# Fitting a helical minibinder to cytolethal distending toxin subunit A

A surface rich in tryptophan and tyrosine poses a mixed chemical problem: its rings invite nonpolar packing, while its polar groups need partners once water is displaced. Such a site lies on cytolethal distending toxin subunit A from Campylobacter fetus, the target of this 75-residue minibinder. All structures and binding outcomes here are computed, and none has been tested experimentally.

Target sequence: MKRFKFKNIIFAIFIGCSSSAYEQTNKFPNTIKNPLNSAPTTAHYKPVLLAAANDLVRGPNKPVNPSNPFDDTKVFYNTPSVSDYVSIIGQNDALITIWALAPLNWVWGYSPLNSRSFGDARIWRFIIYPKNFVQIQNKKTGTCINAYQNGIVHIPCEDTNQAQFWELKPFSNGTVLIKNFASQTCLQSNSTKGYSYYGLYLVDCAEKAINLDQQWQIIAPAMTTSPIPLPSR

Starting binder: SIKAILIVLYALGEALFVINMELMEELKKLEKELEDSGGDDDDIKEEIKEVKEVIKAVQEALDAVVAKTRELEEA

Modelled complex:
């Protein structure tokens, strides 16, 4: 018998939520001492990771000048450009959305139908840097998508923070891979189409293998809408 | 305080979100097993039904947490 014991799952969920997940969440997203919010004096691996990641990403597109946005010897000559506002949706209908507006909270996906109440928290723009790196800024909060552990959070945009920089790598079907500069991992939604909530994870990039869960569409911004009343007859 | 309540709601929302994602991965696995069995395994069908019921309950709880969180953030 392969029956799944739902009572045991609910009990385990309650115990886990009340003790470990609650404390872990409070420590990870909201720390005044979060090294992502300060220039870490012990981030010695950061320059090495920058060089290695930059070389991998810049292979065939080698710059005349180092393209690393975290090169401490360079200052951007011009202000980075910004895109028009957009929304970002996975092939499984996961619309990237800020549900919790305070910084350091997780960003997750919603179906377009169930995202309606979030308004501009579903709308993003790209801050465009040399060598096709972007920050992804939310219209409602002004915060940027930031890699954290195996997922994404949103925090104030910081042009010195490697975890906020993404490469958009196109596929032939018009979708893009969203690859993080710091982690060298790619944004993925594992959810089955037709559900209200979608997990957003950073996983090994499927640059050559077909993985629809890593294929993201840049679409018209999800506007706040109201039902249009039908005319009375 | 509203800030203290929001901290609790954020933690609860994250926990429910993780649980939802684990259940959806289990559902995806079960649906694959059913497909591989030719679609006629009654034990797998019943397990799928049970998992879907739990997912629905978890997503309803998430809706409530999200709605309350939004209310307090806009206050």
């Amino acid at each position: 018998m392969k029956r799944f014991k739902f009572k045991n799952i609910i009990f385990a969920i309650f115990i886990g939520c009340s003790s470990s997940a609650y404390e872990q969440t409070n420590k990870f997203p909201n720390t005044i001492k979060n090294p992502l919010n300060s220039a870490p004096t012990t981030a010695h691996y950061k320059p090495v990771l920058l060089a290695a990641a930059n070389d991998l990403v810049r292979g065939p597109n080698k710059p005349v000048n180092p393209s690393n946005p975290f090169d401490d010897t360079k200052v951007f000559y011009n202000t980075p450009s910004v895109s028009d506002y957009v929304s970002i949706i996975g092939q499984n209908d996961a619309l990237i959305t800020i549900w919790a507006l305070a910084p350091l909270n997780w960003v997750w996906g919603y179906s377009p139908l169930n995202s309606r109440s979030f308004g501009d928290a579903r709308i993003w723009r790209f801050i465009i840097y040399p060598k096709n790196f972007v920050q992804i800024q939310n219209k409602k909060t002004g915060t940027c998508i930031n890699a954290y552990q195996n997922g994404i959070v949103h925090i104030p945009c910081e042009d010195t923070n490697q975890a906020q920089f993404w490469e958009l790598k196109p596929f032939s079907n018009g979708t893009v891979l969203i690859k993080n500069f710091a982690s060298q991992t790619c944004l993925q939604s594992n959810s089955t189409k037709g559900y209200s909530y979608y997990g957003l994870y950073l996983v090994d990039c499927a640059e050559k293998a077909i993985n629809l869960d890593q294929q993201w569409q840049i679409i018209a911004p999800a506007m706040t809408t109201s039902p249009i009343p039908l005319p009375s007859r | 305080s509203i800030k203290a309540i929001l901290i609790v709601l954020y933690a609860l929302g994250e926990a429910l979100f993780v649980i939802n994602m684990e259940l959806m991965e289990e559902l995806k696995k079960l649906e694959k097993e059913l497909e591989d069995s030719g679609g006629d395994d009654d034990d797998i069908k019943e397990e799928i039904k049970e998992v879907k019921e739990v997912i629905k309950a978890v997503q309803e709880a998430l809706d409530a947490v999200v709605a309350k969180t939004r209310e307090l953030e806009e206050a």

Every mutation is in the binder. Each mutant is built on the current lead, initially the starting design, and compared with it.

## Helix 1 and the target's tryptophans

Binder G13 grazes target W99 and W108, E14 hydrogen-bonds to target W106, M21 rests against target G199 and Y201, and L23 has no steady partner. Is this binder improved by G13D/E14R/M21L/L23F?

Result: It appears not; predicted binding is far worse, with no reliable bound arrangement. Adding charge at 13 or reversing it at 14 may disturb the fit, but neither is tested alone.

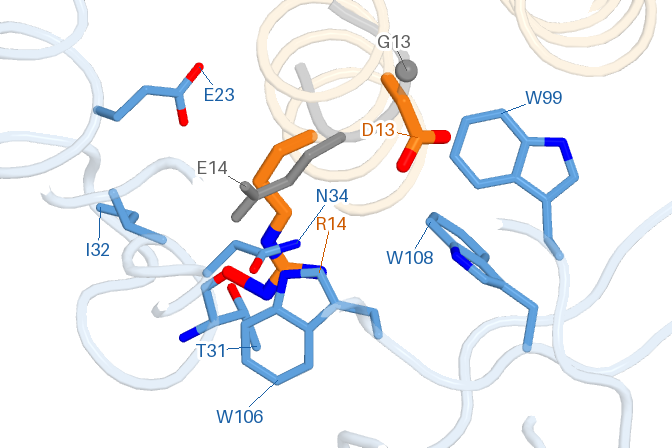
E14R and G13D near target W99, W106 and W108, with old side chains gray, new ones orange and target residues blue. Here and below, any dashes link polar atoms that lie close in one sampled model; a bond that most other predictions lack is treated as absent in the text.

Binder M21 meets target G199 and Y201, and R70 lies against target F118; binder E25 and E47 lack steady contacts. Is M21F/E25N/E47D/R70Q affinity-enhancing, affinity-reducing or neutral?

Result: Affinity-reducing, by prediction. The mutant cannot be placed with confidence, so its contacts offer no explanation.

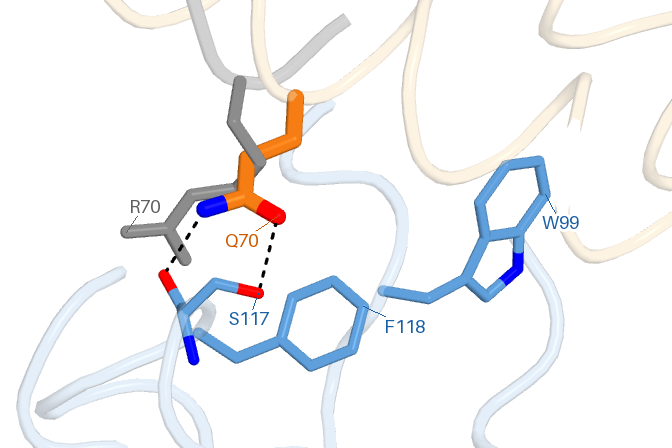
R70Q beside target W99, S117 and F118.

## Both helices around target Y197

On helix 2, binder V66 touches target W99 and F118. Does V66I gain or lose affinity relative to the current lead?

Result: It gains predicted affinity and becomes the current lead. Isoleucine keeps both partners and also reaches target Y197, suggesting that its extra carbon fills space among the rings. The binder shifts, and its M21 leaves target Y201.

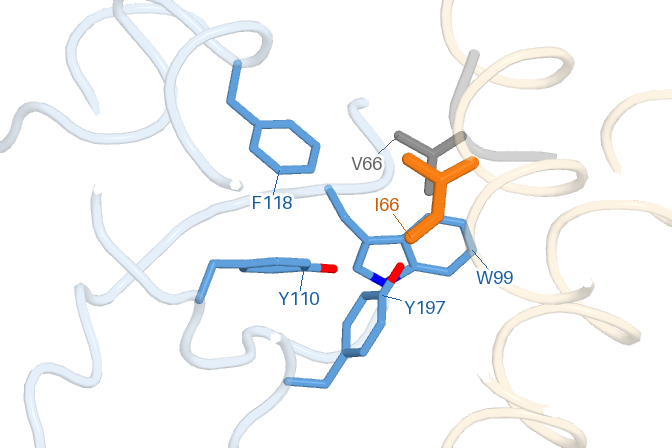
V66I among target W99, Y110, F118 and Y197.

Binder E14 hydrogen-bonds to target W106, and F17 nestles against target W108, Y197, Y198 and G199. Binder M24 and Q59 touch target Y195 and Y197, respectively. Does E14Y/F17M/M24E/Q59Y bring about stronger binding?

Result: No, modeled binding weakens greatly, and no dependable complex emerges. Losing the well-surrounded ring of binder F17 is one plausible cause.

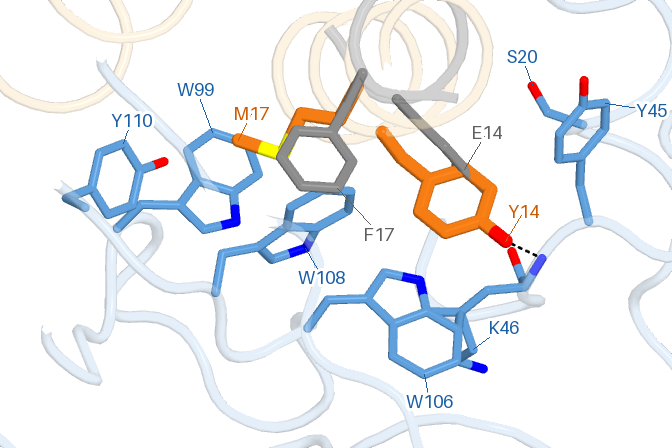
E14Y and F17M near target W99, W106, W108 and Y110.

Binder M24, Q59 and T69 contact target Y195, Y197 and W99, respectively, while binder A4 has no steady partner. If A4E/M24L/Q59E/T69V were made, would binding suffer?

Result: No, binding is expected to improve, and all four mutations carry forward. In a shifted pose, binder L24 touches target T192 and Y195, E59 adds a hydrogen bond to the target S196 backbone, and V69 retains target W99. Together these may outweigh the new proximity of two positive charges, binder R70 and target K140.

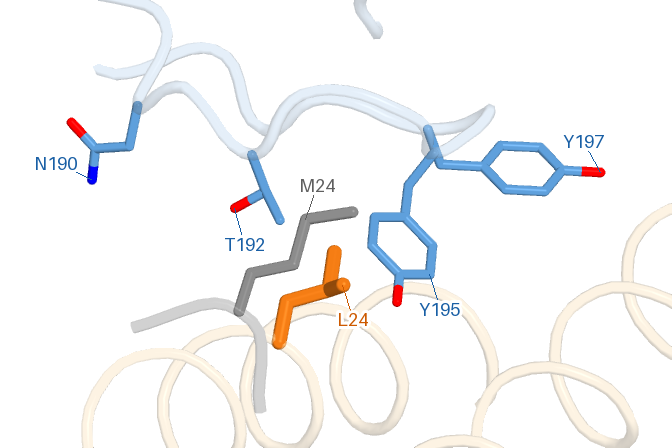
M24L beside target N190, T192, Y195 and Y197.

Binder L9 brushes target W99, F17 sits against target W108 and Y197 through G199, and E74 makes no lasting contact. Is L9Y/F17Y/E74S predicted to bind more strongly?

Result: No, it is predicted to bind far more weakly, with no trustworthy placement. A hydroxyl at 17 might be buried without a partner, or a ring at 9 might crowd target W99.

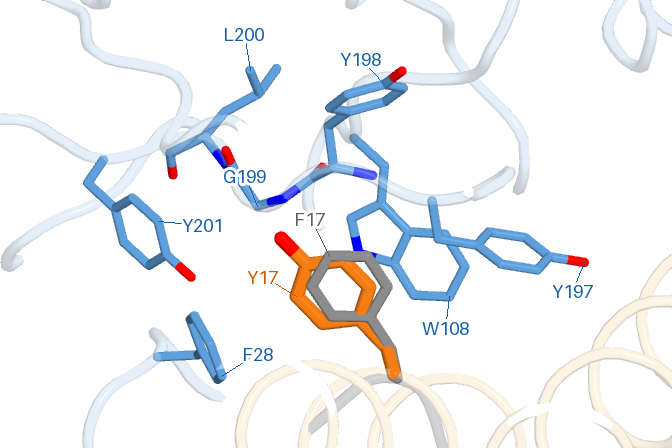
F17Y, laid onto the earlier design's pose, near target W108, Y197, Y198 and G199.

## The target loop around Y195

Binder M21 lies against target Y197 and G199. Binder L23 only skims target I9, as K28 does target S191 and T192, and K52 target Y195. Is the binder improved by M21A/L23N/K28S/K52L?

Result: It appears not; computed binding worsens sharply. Binder A21 reaches target Y201 and L52 settles against target Y195. Although the shifted binder gains other contacts too, its F17, L24 and L62 lose target Y198, T192 and W108, respectively. The exchange may leave a poorer fit.

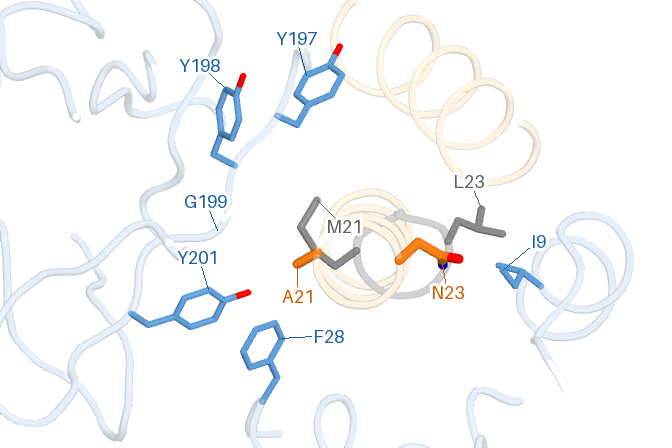
M21A and L23N with target I9, Y197, G199 and Y201.

Binder L24 contacts target T192 and Y195, L62 contacts target W108 and Y197, and R70 touches target F118 near K140. How should L24Y/E33M/L62E/R70Y be classified: affinity-enhancing, affinity-reducing or neutral?

Result: Strongly affinity-reducing in the prediction, which finds no convincing complex. Placing a carboxylate at 62 among aromatic rings is probably costly, though the other mutations may contribute.

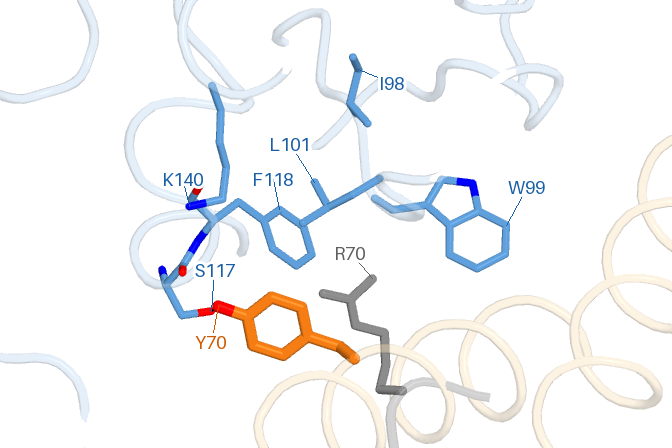
R70Y near target W99, S117, F118 and K140.

Binder L27 leans on target Y195. Does L27R gain or lose affinity compared with the current lead?

Result: It loses predicted affinity. Arginine scarcely reaches target Y195, and binder I55 also loses that ring as the pose shifts and contacts rearrange. Leucine's compact nonpolar surface likely seats this loop better than a long, charged side chain.

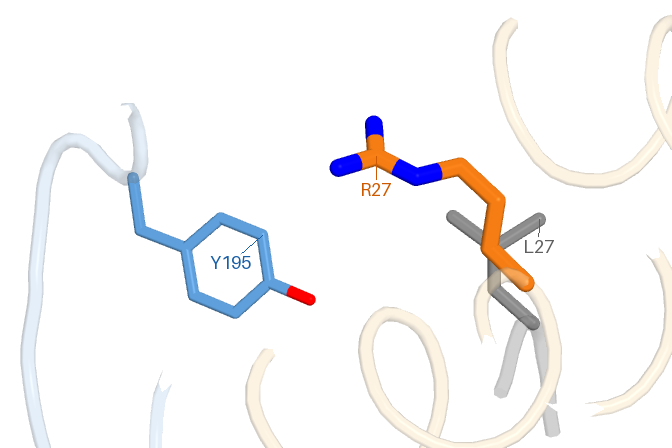
L27R beside target Y195.

## Helix 1 near target W106 and W108

Binder E14 now simply rests against target W106. Binder L12 and K52 graze target C17 and Y195, respectively, and binder E33 has no steady partner. Does L12F/E14D/E33I/K52L bring about stronger binding?

Result: No, predicted binding is much weaker. Without a reliable bound structure, the loss cannot be traced to any one mutation.

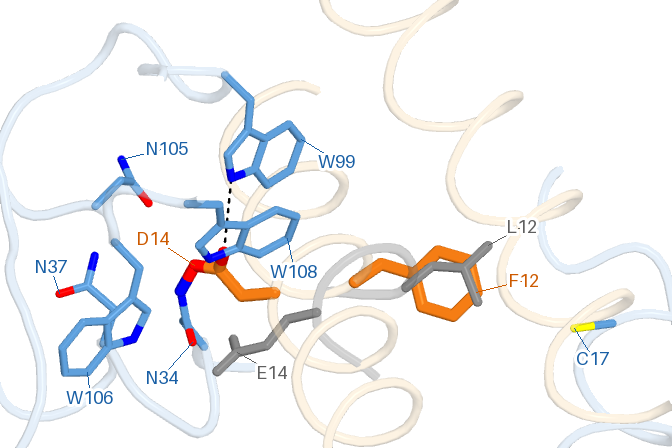
E14D and L12F near target C17, W106 and W108.

Binder A15 makes no consistent contact with the target. If A15M were made, would binding suffer?

Result: Yes, binding is predicted to suffer. The pose shifts, but methionine finds no steady partner either, so the contacts leave this loss unexplained.

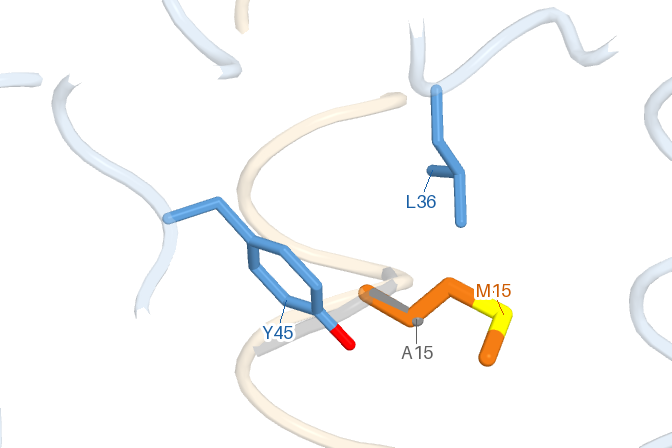
A15M near target L36 and Y45, with the old binder laid onto the new pose.

Binder L12 still brushes target C17, E14 touches target W106, and A64 lacks a partner. Is L12E/E14D/A64V predicted to bind more strongly?

Result: Yes, it is, and it becomes the current lead. Binder D14 touches target W106 and W108 and hydrogen-bonds to the latter; binder E12 and V64 make no steady contacts. The pose shifts, shedding some contacts while binder F17 gains target Y110 and R70 bonds to the target S117 backbone. The shorter acid may suit the tryptophan's ring NH, but E14D also appears in the much poorer L12F/E14D/E33I/K52L, so any benefit depends on its companions.

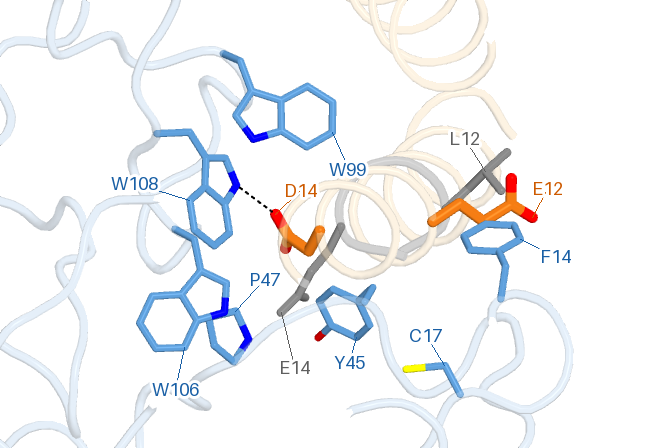
E14D and L12E with target C17, W99, W106 and W108.

Binder Y10 covers target W99, A100 and N105, while F17 meets target W108, Y110, Y197 and Y198. Binder E73 hydrogen-bonds to the target L101 backbone, and K56 has no steady contact. Is the binder improved by Y10I/F17W/K56Y/E73M?

Result: It appears not; modeled binding falls steeply, and the placement is uncertain. Tryptophan may overfill the space at 17, while the mutant also gives up a ring at 10 and a carboxylate at 73.

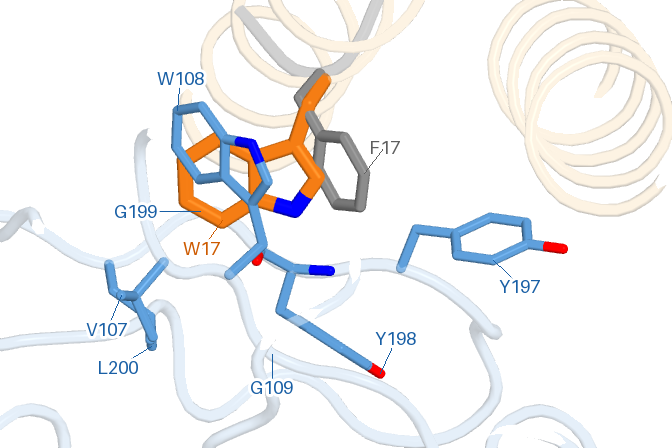
F17W, laid onto the earlier design's pose, among target W108, Y197, Y198 and G199.

## The polar groups around target T192 and G199

Binder K28 now forms a salt bridge with target D213. Is K28N affinity-enhancing, affinity-reducing or neutral?

Result: Affinity-reducing, as computed. In the shifted complex, asparagine hydrogen-bonds to both the backbone and side chain of target T192. These neutral bonds apparently fail to repay the lost charge pair.

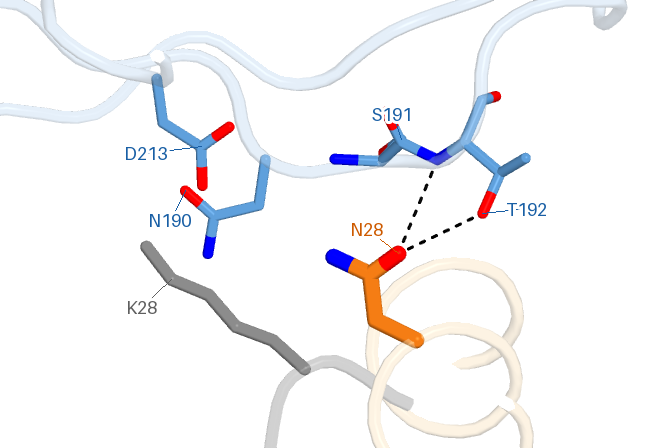
K28N near target N190, S191, T192 and D213.

Binder M21 rests on target G199, while binder I5, I7 and V8 have no steady partners. Does I5T/I7A/V8T/M21D gain or lose affinity?

Result: It gains predicted affinity, and all four mutations are kept. Binder D21 hydrogen-bonds to the target G199 backbone and touches target Y201, and a shift brings binder V58 against target I13. Aspartate plausibly satisfies an exposed backbone NH, though its effect is not separated from the other mutations.

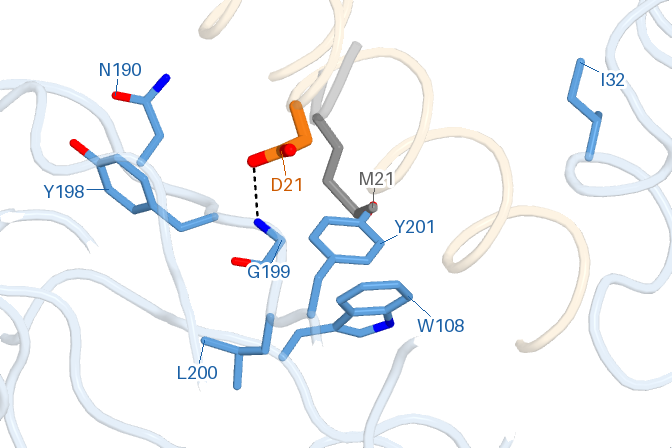
M21D beside target W108, Y198, G199 and Y201.

## The whole interface

The best design combines V66I, A4E/M24L/Q59E/T69V, L12E/E14D/A64V and I5T/I7A/V8T/M21D, and is predicted to bind far better than the start, with a confidently modeled interface.

Final binder: SIKETLATLYAEGDALFVINDELLEELKKLEKELEDSGGDDDDIKEEIKEVKEVIKAVEEALDVVIAKVRELEEA

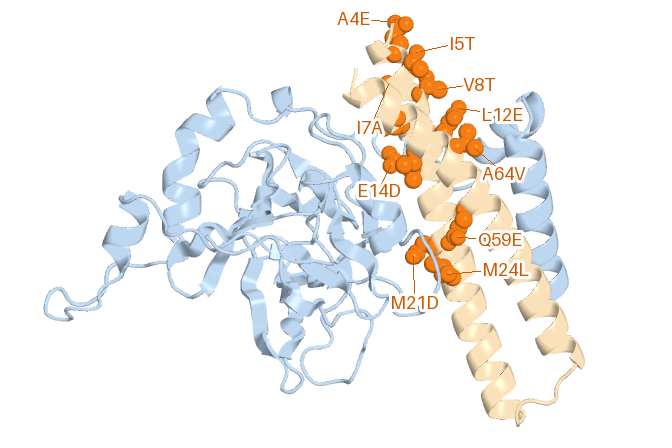
The final complex, with the target pale blue, the binder pale orange and side chains that differ from the start as orange spheres.

The predictions favor nonpolar side chains fitted to the target's rings: binder Y10 against target W99, F17 among target W108, Y110, Y197 and Y198, L24 and L27 on target Y195, and L62, I66 and V69 across target Y197, F118 and W99.

Around this packing, they favor specific polar partners: short acids at binder 14 and 21 for target W108 and the G199 backbone, glutamates at 59 and 73 for the target S196 and L101 backbones, and lysine at 28 opposite target D213. Single mutations support binder I66, L27 and K28; the other preferences rest on modeled contacts and combined mutations.

The predictions disfavor arginine at binder 27, losing the salt bridge at 28 and methionine at 15. Less certainly, they argue against replacing binder F17 or putting charge at 62.